# Side-chain swaps in a nanobody against a glycogen-binding domain

A tryptophan, set in a strand with a proline two places away on either side, is the most distinctive residue of the surface examined here. It belongs to the target, an AMP-activated protein kinase glycogen-binding domain-containing protein from the PVC group of bacteria.

Target sequence: MGTQSSGKRIKFQLQAEPGCEVFVAGSFNGWNPKKNRLKFAAGVYATTLVVTPGRHEYKFVVDGVWCVDPSCPEWAPNGLGSLNSVLTVG

Starting binder, a 117-residue nanobody: EVQLVESGGGLVQPGGSLTLSCAASGFTSSIQITAWYRQAPGKKRELVAFISSLGAIQYMDSVKGRFTISRDNAKNSVYLQMNSLRAEDTAVYYCAAILFRRDEFSWGQGTLVTVSS

Predicted structure:
């Protein structure tokens, strides 16, 4: 029943070579780099998560290395010498 | 490895225009994001604009409508067109890039822009 109706299904997708271990981490999962694994199919890594409304920041983790989402239209400096991708769920 | 070389800085009067160029060489196919940062004397380095390998663009609020970032893939170059320049735009401007699987910026050496009467 609609207790999760406050969230939307968001597809996260990253193109990379086969054989990688790919995760997404961000404000929606407590920045946990081992919680949300992307599955490889048809040349891309992808997963769908339910994400609550609001502004979220995230990165991918590819074989233990943090990466931006280059397909994201917005990024923010993270104070650590890199950028976080920004997702706004309306 | 990627190398970034900025050019196009100089002295310009308020209201004037400059075009900055950032030429990239080396492993340019792995660049995911190219950005312009600036640093005024006594201030922290701040993001001005960036463009992704897929064409996404973002500007800081104070330059929206005045600055335009663009990319020429054939020349491995990113440009910053700066119009309606103000004294507060005076800074060293740095080109920077994030590469796939390298979670830190690679930086150019900077080019000075001075906006003064």

All structures and outcomes below are computed predictions, and none comes from experiment. Residues are numbered sequentially along each chain, not by an antibody scheme. Each design makes one or two swaps in the parent sequence, meaning the best binder so far, and is compared with it.

## 1. D103E

This swap lengthens an acidic CDR3 side chain by one methylene. The starting binder has no reliable placement on the target, so D103 has no assignable partners. If D103E is made, the binder is predicted to bind worse. Its placement remains uncertain, leaving no contacts to explain the loss, and the swap is dropped.

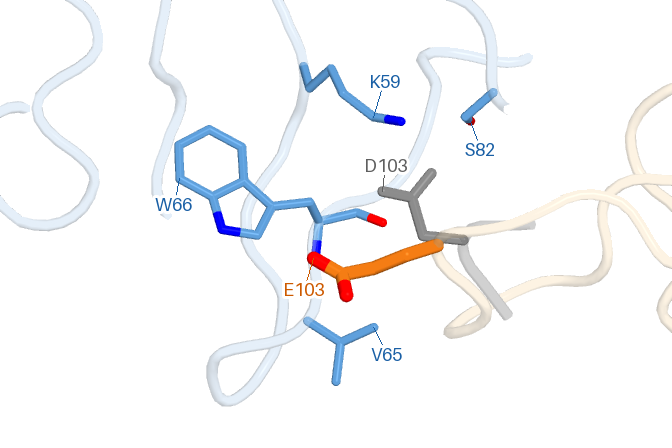
The binder's D103E swap with target K59, V65, W66 and S82, showing the old side chain in gray, the new in orange and target residues in blue. The close-ups each come from a single predicted structure, whose polar contacts are dashed; the description keeps to bonds found in a majority of the models.

## 2. S52T+I57P

Both swaps lie in CDR2, where neither old residue has defined contacts. Grafting S52T+I57P onto the parent sequence loosens its predicted grip. No dependable binding geometry emerges. Threonine adds branching and proline restricts the backbone, so either might disturb the loop. Neither is kept.

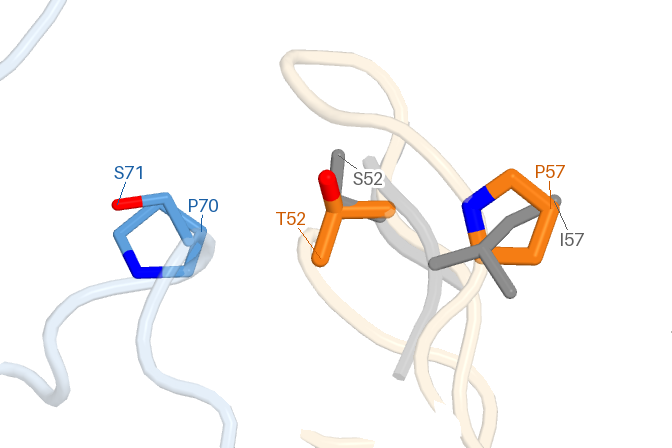
S52T+I57P with target P70 and S71, the old binder superimposed on the new pose.

## 3. D103G+E104Q

This pair removes adjacent negative charges from CDR3, whose partners are still unknown. If D103G+E104Q is introduced, binding is expected to weaken. The complex is again too uncertain to show why, and both acids stay.

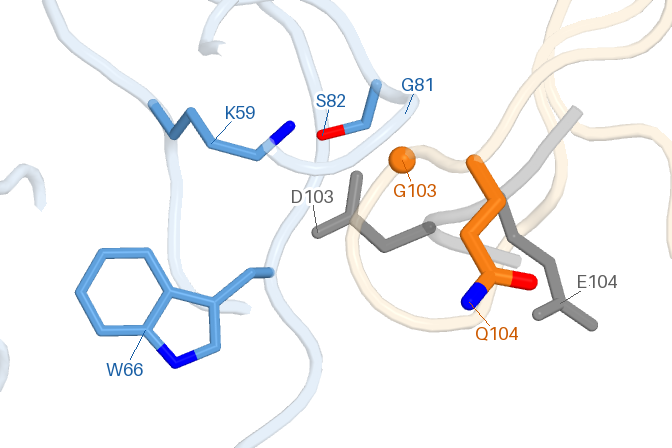
D103G+E104Q with target K59, W66, G81 and S82.

## 4. F50Y+S52D

In CDR2, F50 gains a hydroxyl and S52 becomes an acid; neither has established contacts beforehand. With F50Y+S52D in place, the binder underperforms the parent sequence in the prediction. The more polar side chains find no convincing arrangement against the target, and both are discarded.

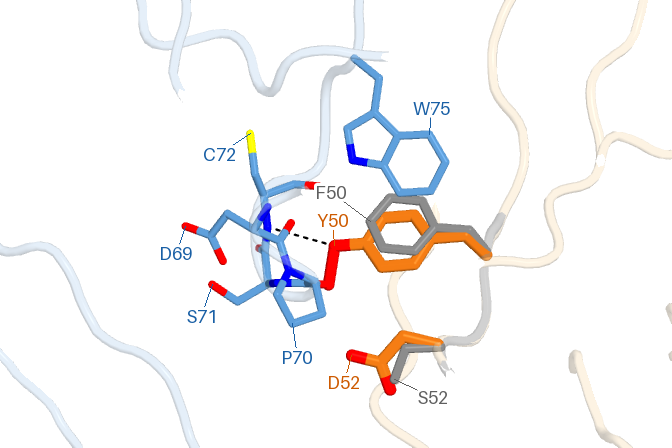
F50Y+S52D with target D69, P70, S71, C72 and W75, the old binder superimposed on the new pose.

## 5. L54V

A CDR2 leucine with no known partner becomes a shorter, still hydrophobic valine. Following L54V, the binder is predicted to bind about as strongly as before. Its position on the target stays unresolved, and the starting binder remains the parent sequence.

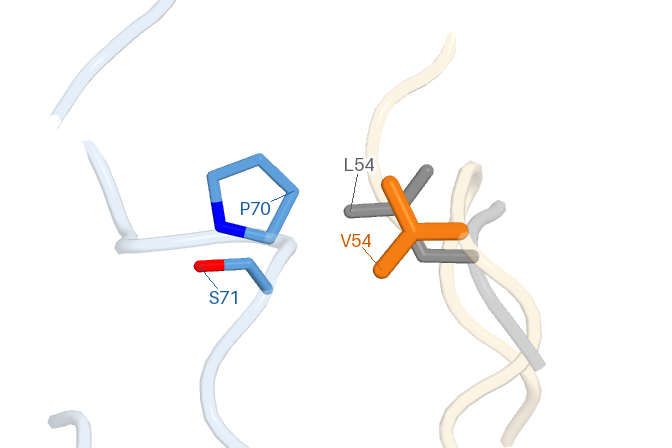
L54V with target P70 and S71.

## 6. Q32V

In CDR1, a flexible polar glutamine without defined contacts gives way to valine. If Q32V is made, the binder is predicted to bind better. The complex now takes a credible shape, with the binder's V32 resting against target V68 and P70. A compact hydrocarbon probably suits these nonpolar loop residues better than an amide that needs hydrogen-bond partners. This design becomes the parent sequence.

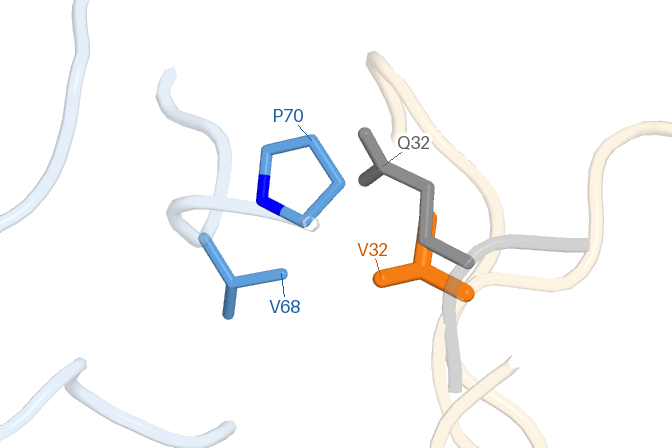
Q32V with target V68 and P70.

## 7. I33V+Q58L

The binder's I33, in CDR1, lies against target W75 and L83, while its Q58, in CDR2, hydrogen-bonds to the backbone of W75. Grafting I33V+Q58L onto the parent sequence greatly loosens its modelled grip. The binder can no longer be placed reliably. Valine has less reach and leucine's side chain cannot hydrogen-bond, so either swap could weaken the hold around the tryptophan. Both are dropped.

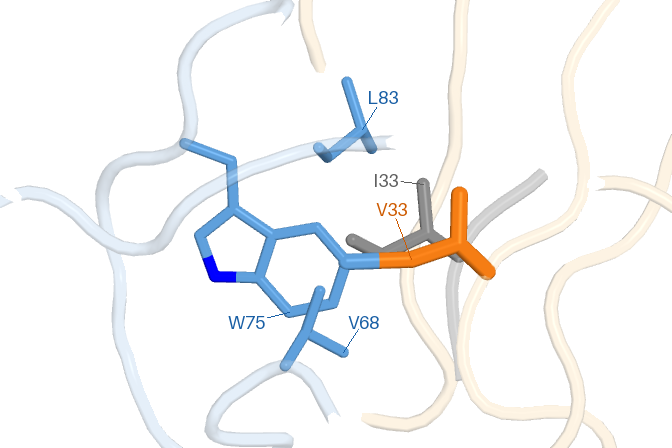
I33V with target V68, W75 and L83.

## 8. D103T

In the parent sequence, D103 forms a salt bridge with target K59, leans on W66 and hydrogen-bonds to S82. If D103T is introduced, predicted binding stays about the same.

Threonine gives up the salt bridge but still touches target W66, hydrogen-bonds to that residue's backbone, and uses its own backbone to bond with S82. Elsewhere, binder F100 loses target L14, and binder F105 stops resting on target G81. The new hydrogen bonding may offset these losses, which suggests that charge is dispensable at position 103. With no gain, aspartate is retained.

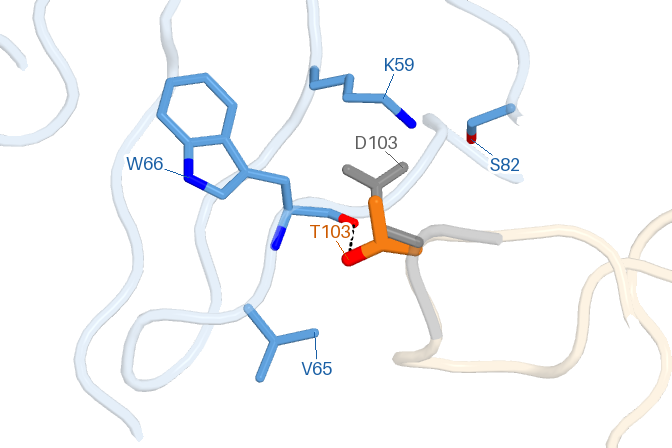
D103T with target K59, V65, W66 and S82.

## 9. D103F

The same aspartate, engaged with target K59, W66 and S82, now becomes phenylalanine. With D103F in place, the binder is predicted to underperform the parent sequence. Its docking becomes uncertain. Although an aromatic ring might seem a natural neighbour for target W66, it is probably too bulky or too nonpolar for this spot, and it is not kept.

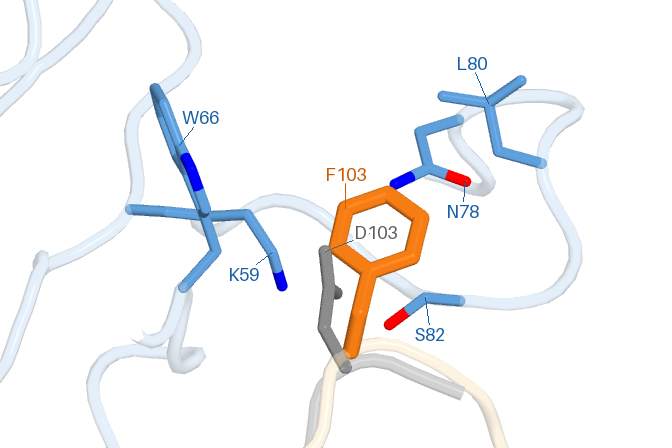
D103F with target K59, W66, N78, L80 and S82.

## 10. V32F+R101M

Binder V32 sits against target V68 and P70. In CDR3, R101 forms salt bridges with target E17 and D63 and lies along V62 and C67. Following V32F+R101M, the binder is expected to bind far more weakly. No trustworthy arrangement remains. Phenylalanine may crowd the patch that valine fits, and methionine cannot pair with the acids, but the two effects cannot be separated. The parent sequence stands.

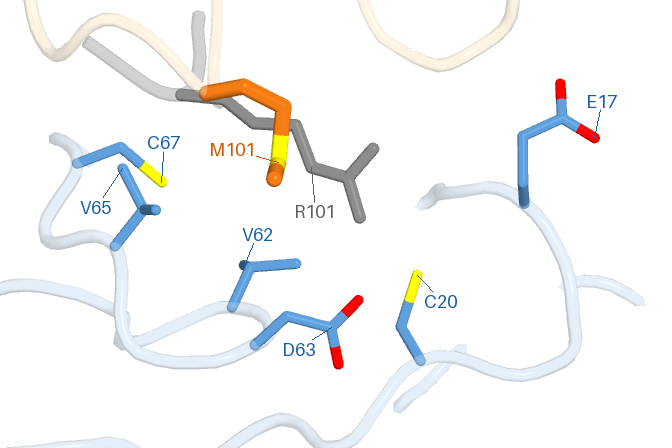
R101M with target E17, C20, V62, D63, V65 and C67.

## 11. F50I+E104R

Binder F50 rests on target W75, whereas E104, in CDR3, only grazes target G81 and S82. If F50I+E104R is made, the binder is predicted to bind far better.

The direct contacts change little: I50 still meets the tryptophan, and R104 only brushes the same loop. Nearby, however, binder S52 and L54 settle against target P70, and S52 hydrogen-bonds to its backbone. Binder A56, R101 and F105 lose packing against target P73, C67 and G81, respectively. The smaller isoleucine may let CDR2 sit closer, while the charge reversal may suit a site bearing several acids. Neither swap can be credited alone, and both enter the parent sequence.

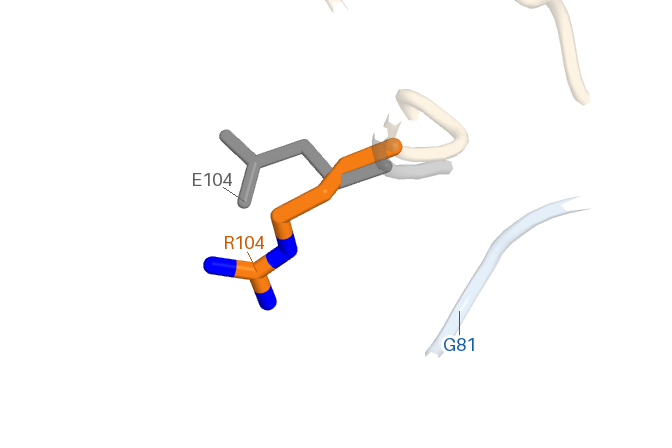
E104R with target G81.

## 12. I98H+D103R

In CDR3, I98 contacts target S82 and L83, and D103 engages target K59, W66 and S82. Grafting I98H+D103R onto the parent sequence sharply loosens its predicted grip.

H98 touches target V68 and S82 and hydrogen-bonds to the serine, but leaves L83. R103 keeps target W66 and bonds to S82 through its own backbone, without the salt bridge. Binder I33 gains target V68, while binder S52 and L54 stop packing against P70. A long cation near target K59 and a polar ring replacing a hydrophobic contact are both plausible costs. Neither swap is kept.

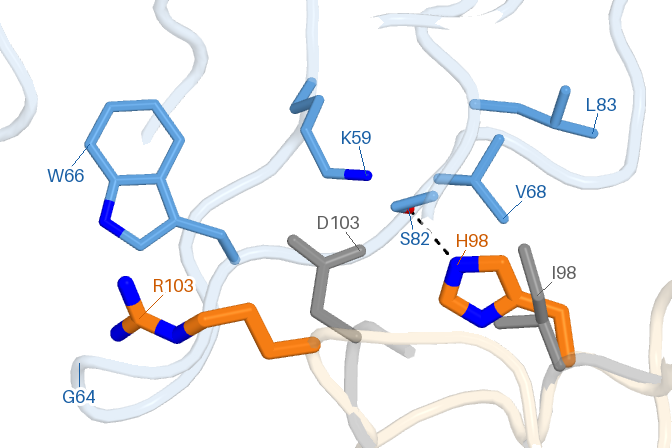
I98H+D103R with target K59, G64, W66, V68, S82 and L83.

## 13. I50F+R104G

Binder I50, against target W75, reverts to phenylalanine, and R104, which skims target G81 and S82, loses its side chain. If I50F+R104G is introduced, binding is expected to weaken greatly.

Both positions keep their neighbours, and binder I98, F100 and F105 gain packing with target V68, P70 and G81, respectively. Yet binder S52 and L54 lose their hold on P70, including the hydrogen bond. This mirrors design 11 and suggests that the seating of CDR2 matters, although positions 50 and 104 again change together. I50 and R104 stay.

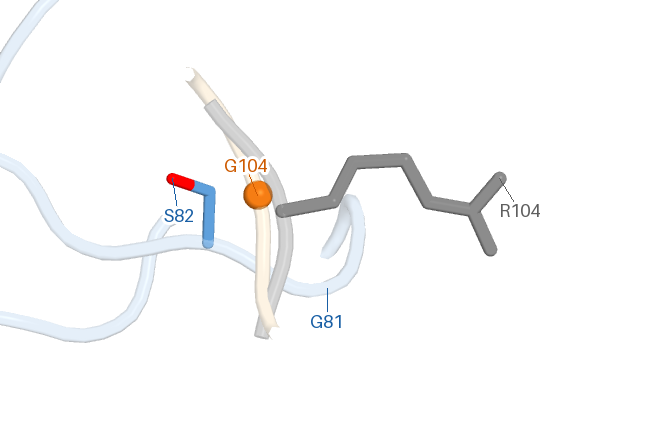
R104G with target G81 and S82.

## 14. L54V+A56I

In CDR2, L54 touches target P70 and S71, and A56 touches target W75. With L54V+A56I in place, the binder is predicted to outperform the parent sequence.

V54 keeps only S71, but I56 stretches across target S71, C72, P73 and W75, plausibly covering surface that alanine cannot reach. The neutral result for L54V in design 5 hints that A56I contributes more, but that binder had no settled placement, so the credit remains uncertain. Both swaps are carried forward.

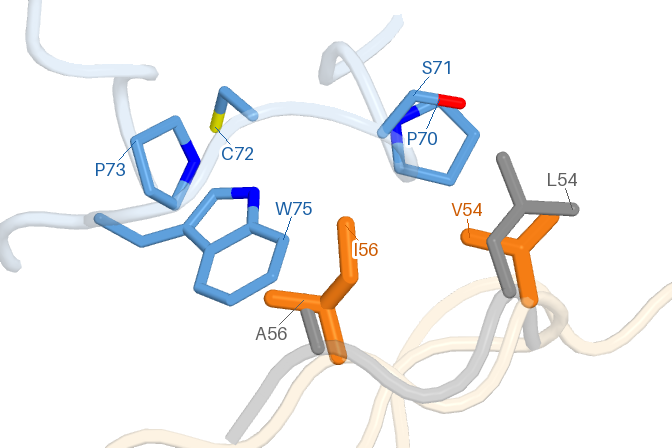
L54V+A56I with target P70, S71, C72, P73 and W75.

## 15. S52I+D103M

Binder S52 nestles against target P70 and W75 and hydrogen-bonds to the proline's backbone, while D103 holds target K59, W66 and S82. Following S52I+D103M, the binder is predicted to bind much more weakly. The complex loses its defined geometry. Each swap replaces a short polar side chain with a larger nonpolar one, so lost hydrogen bonds or crowding at either place could be responsible. Both are discarded.

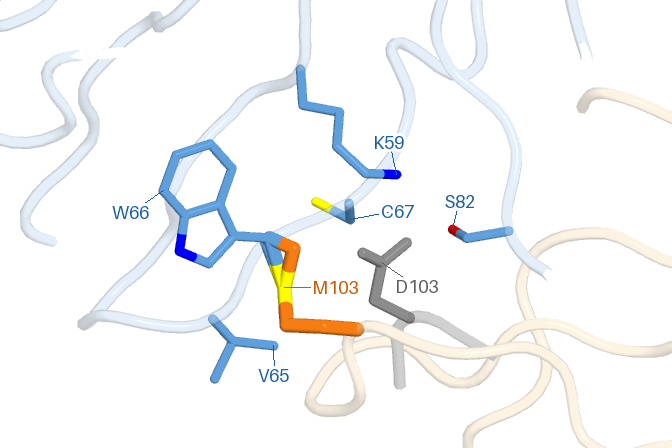
D103M with target K59, V65, W66, C67 and S82.

## 16. I33Q+F105K

Binder I33 spans target W75 and L83. In CDR3, F105 covers target S82 and L83 and shares a main-chain hydrogen bond with G81. If I33Q+F105K is made, the binder is expected to bind far worse. Its new contacts cannot be assigned with confidence. Both swaps put polar groups where hydrophobic ones meet target L83, which probably makes that patch costly to bury. The parent sequence is unchanged.

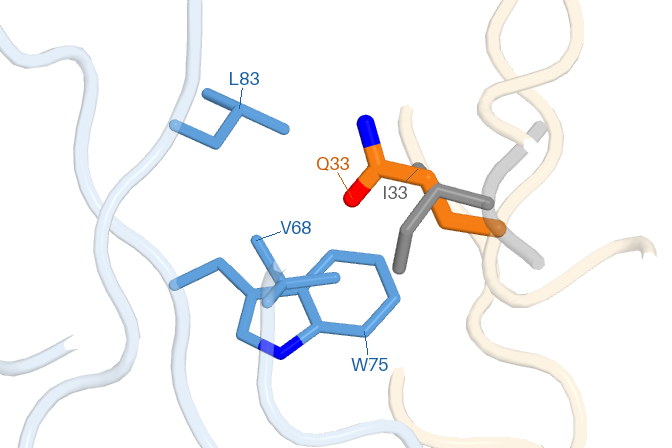
I33Q with target V68, W75 and L83.

## 17. Q58M+F105V

Binder Q58 lies along target E74 and W75 and hydrogen-bonds to the tryptophan's backbone, while F105 contacts target G81, S82 and L83. Grafting Q58M+F105V onto the parent sequence loosens its computed grip.

M58 preserves the packing but not the hydrogen bond. V105 keeps the main-chain bond to target G81 and touches S82, yet falls short of L83. Binder I33 also loses L83, and binder I98 loses S82. The missing hydrogen bond, the thinner packing or both may explain the decline, and neither swap is kept.

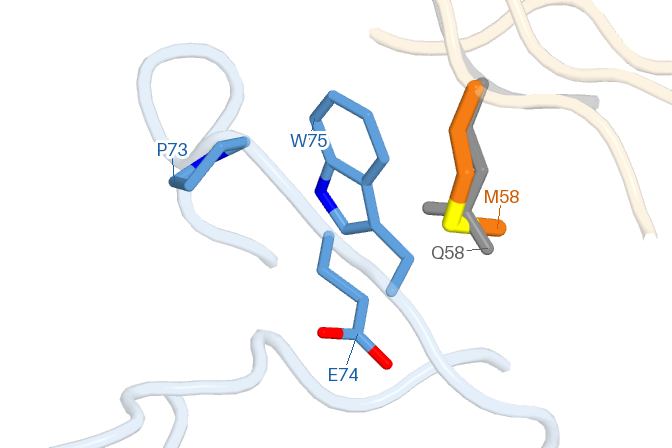
Q58M with target P73, E74 and W75.

## What the target wants from a binder

The best binder is design 14, which carries Q32V+F50I+L54V+A56I+E104R. It is predicted to bind far better than the starting nanobody, and its interface is modelled with confidence.

Final sequence: EVQLVESGGGLVQPGGSLTLSCAASGFTSSIVITAWYRQAPGKKRELVAIISSVGIIQYMDSVKGRFTISRDNAKNSVYLQMNSLRAEDTAVYYCAAILFRRDRFSWGQGTLVTVSS

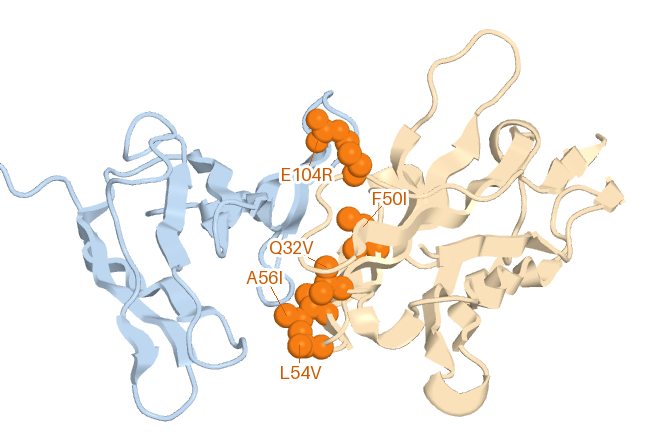
The whole final complex, with the target in pale blue, the binder in pale orange and side chains that differ from the start as orange spheres.

The predictions favor aliphatic side chains around target W75, supplied by binder I33, I50 and I56, with framework L47 against target P77 and V54 against target S71. Polar residues secure this cluster to the target's backbone: a small serine at binder position 52 reaches P70, and glutamine at 58 reaches W75. Valine is preferred to glutamine at binder position 32, the only gain traced to a single swap, although it is not among the final model's contacts.

In CDR3, the favored design has hydrophobic I98 and F105 over target S82 and L83, F100 against target A16 and C67, and cationic R101 paired with target E17 and D63. Position 103 appears to need a short polar residue, either aspartate facing target K59 or threonine. Binder R104, favored together with I50, ends up hydrogen-bonded to the backbone of target L80.

The predictions argue against long or bulky side chains at binder position 103. Paired swaps, which are weaker evidence for any one position, also discourage smaller or polar residues at 33 and 105, histidine at 98, aromatic rings at 32 and 50, losing the charge at 101, and giving up the hydrogen bonds at 52 and 58.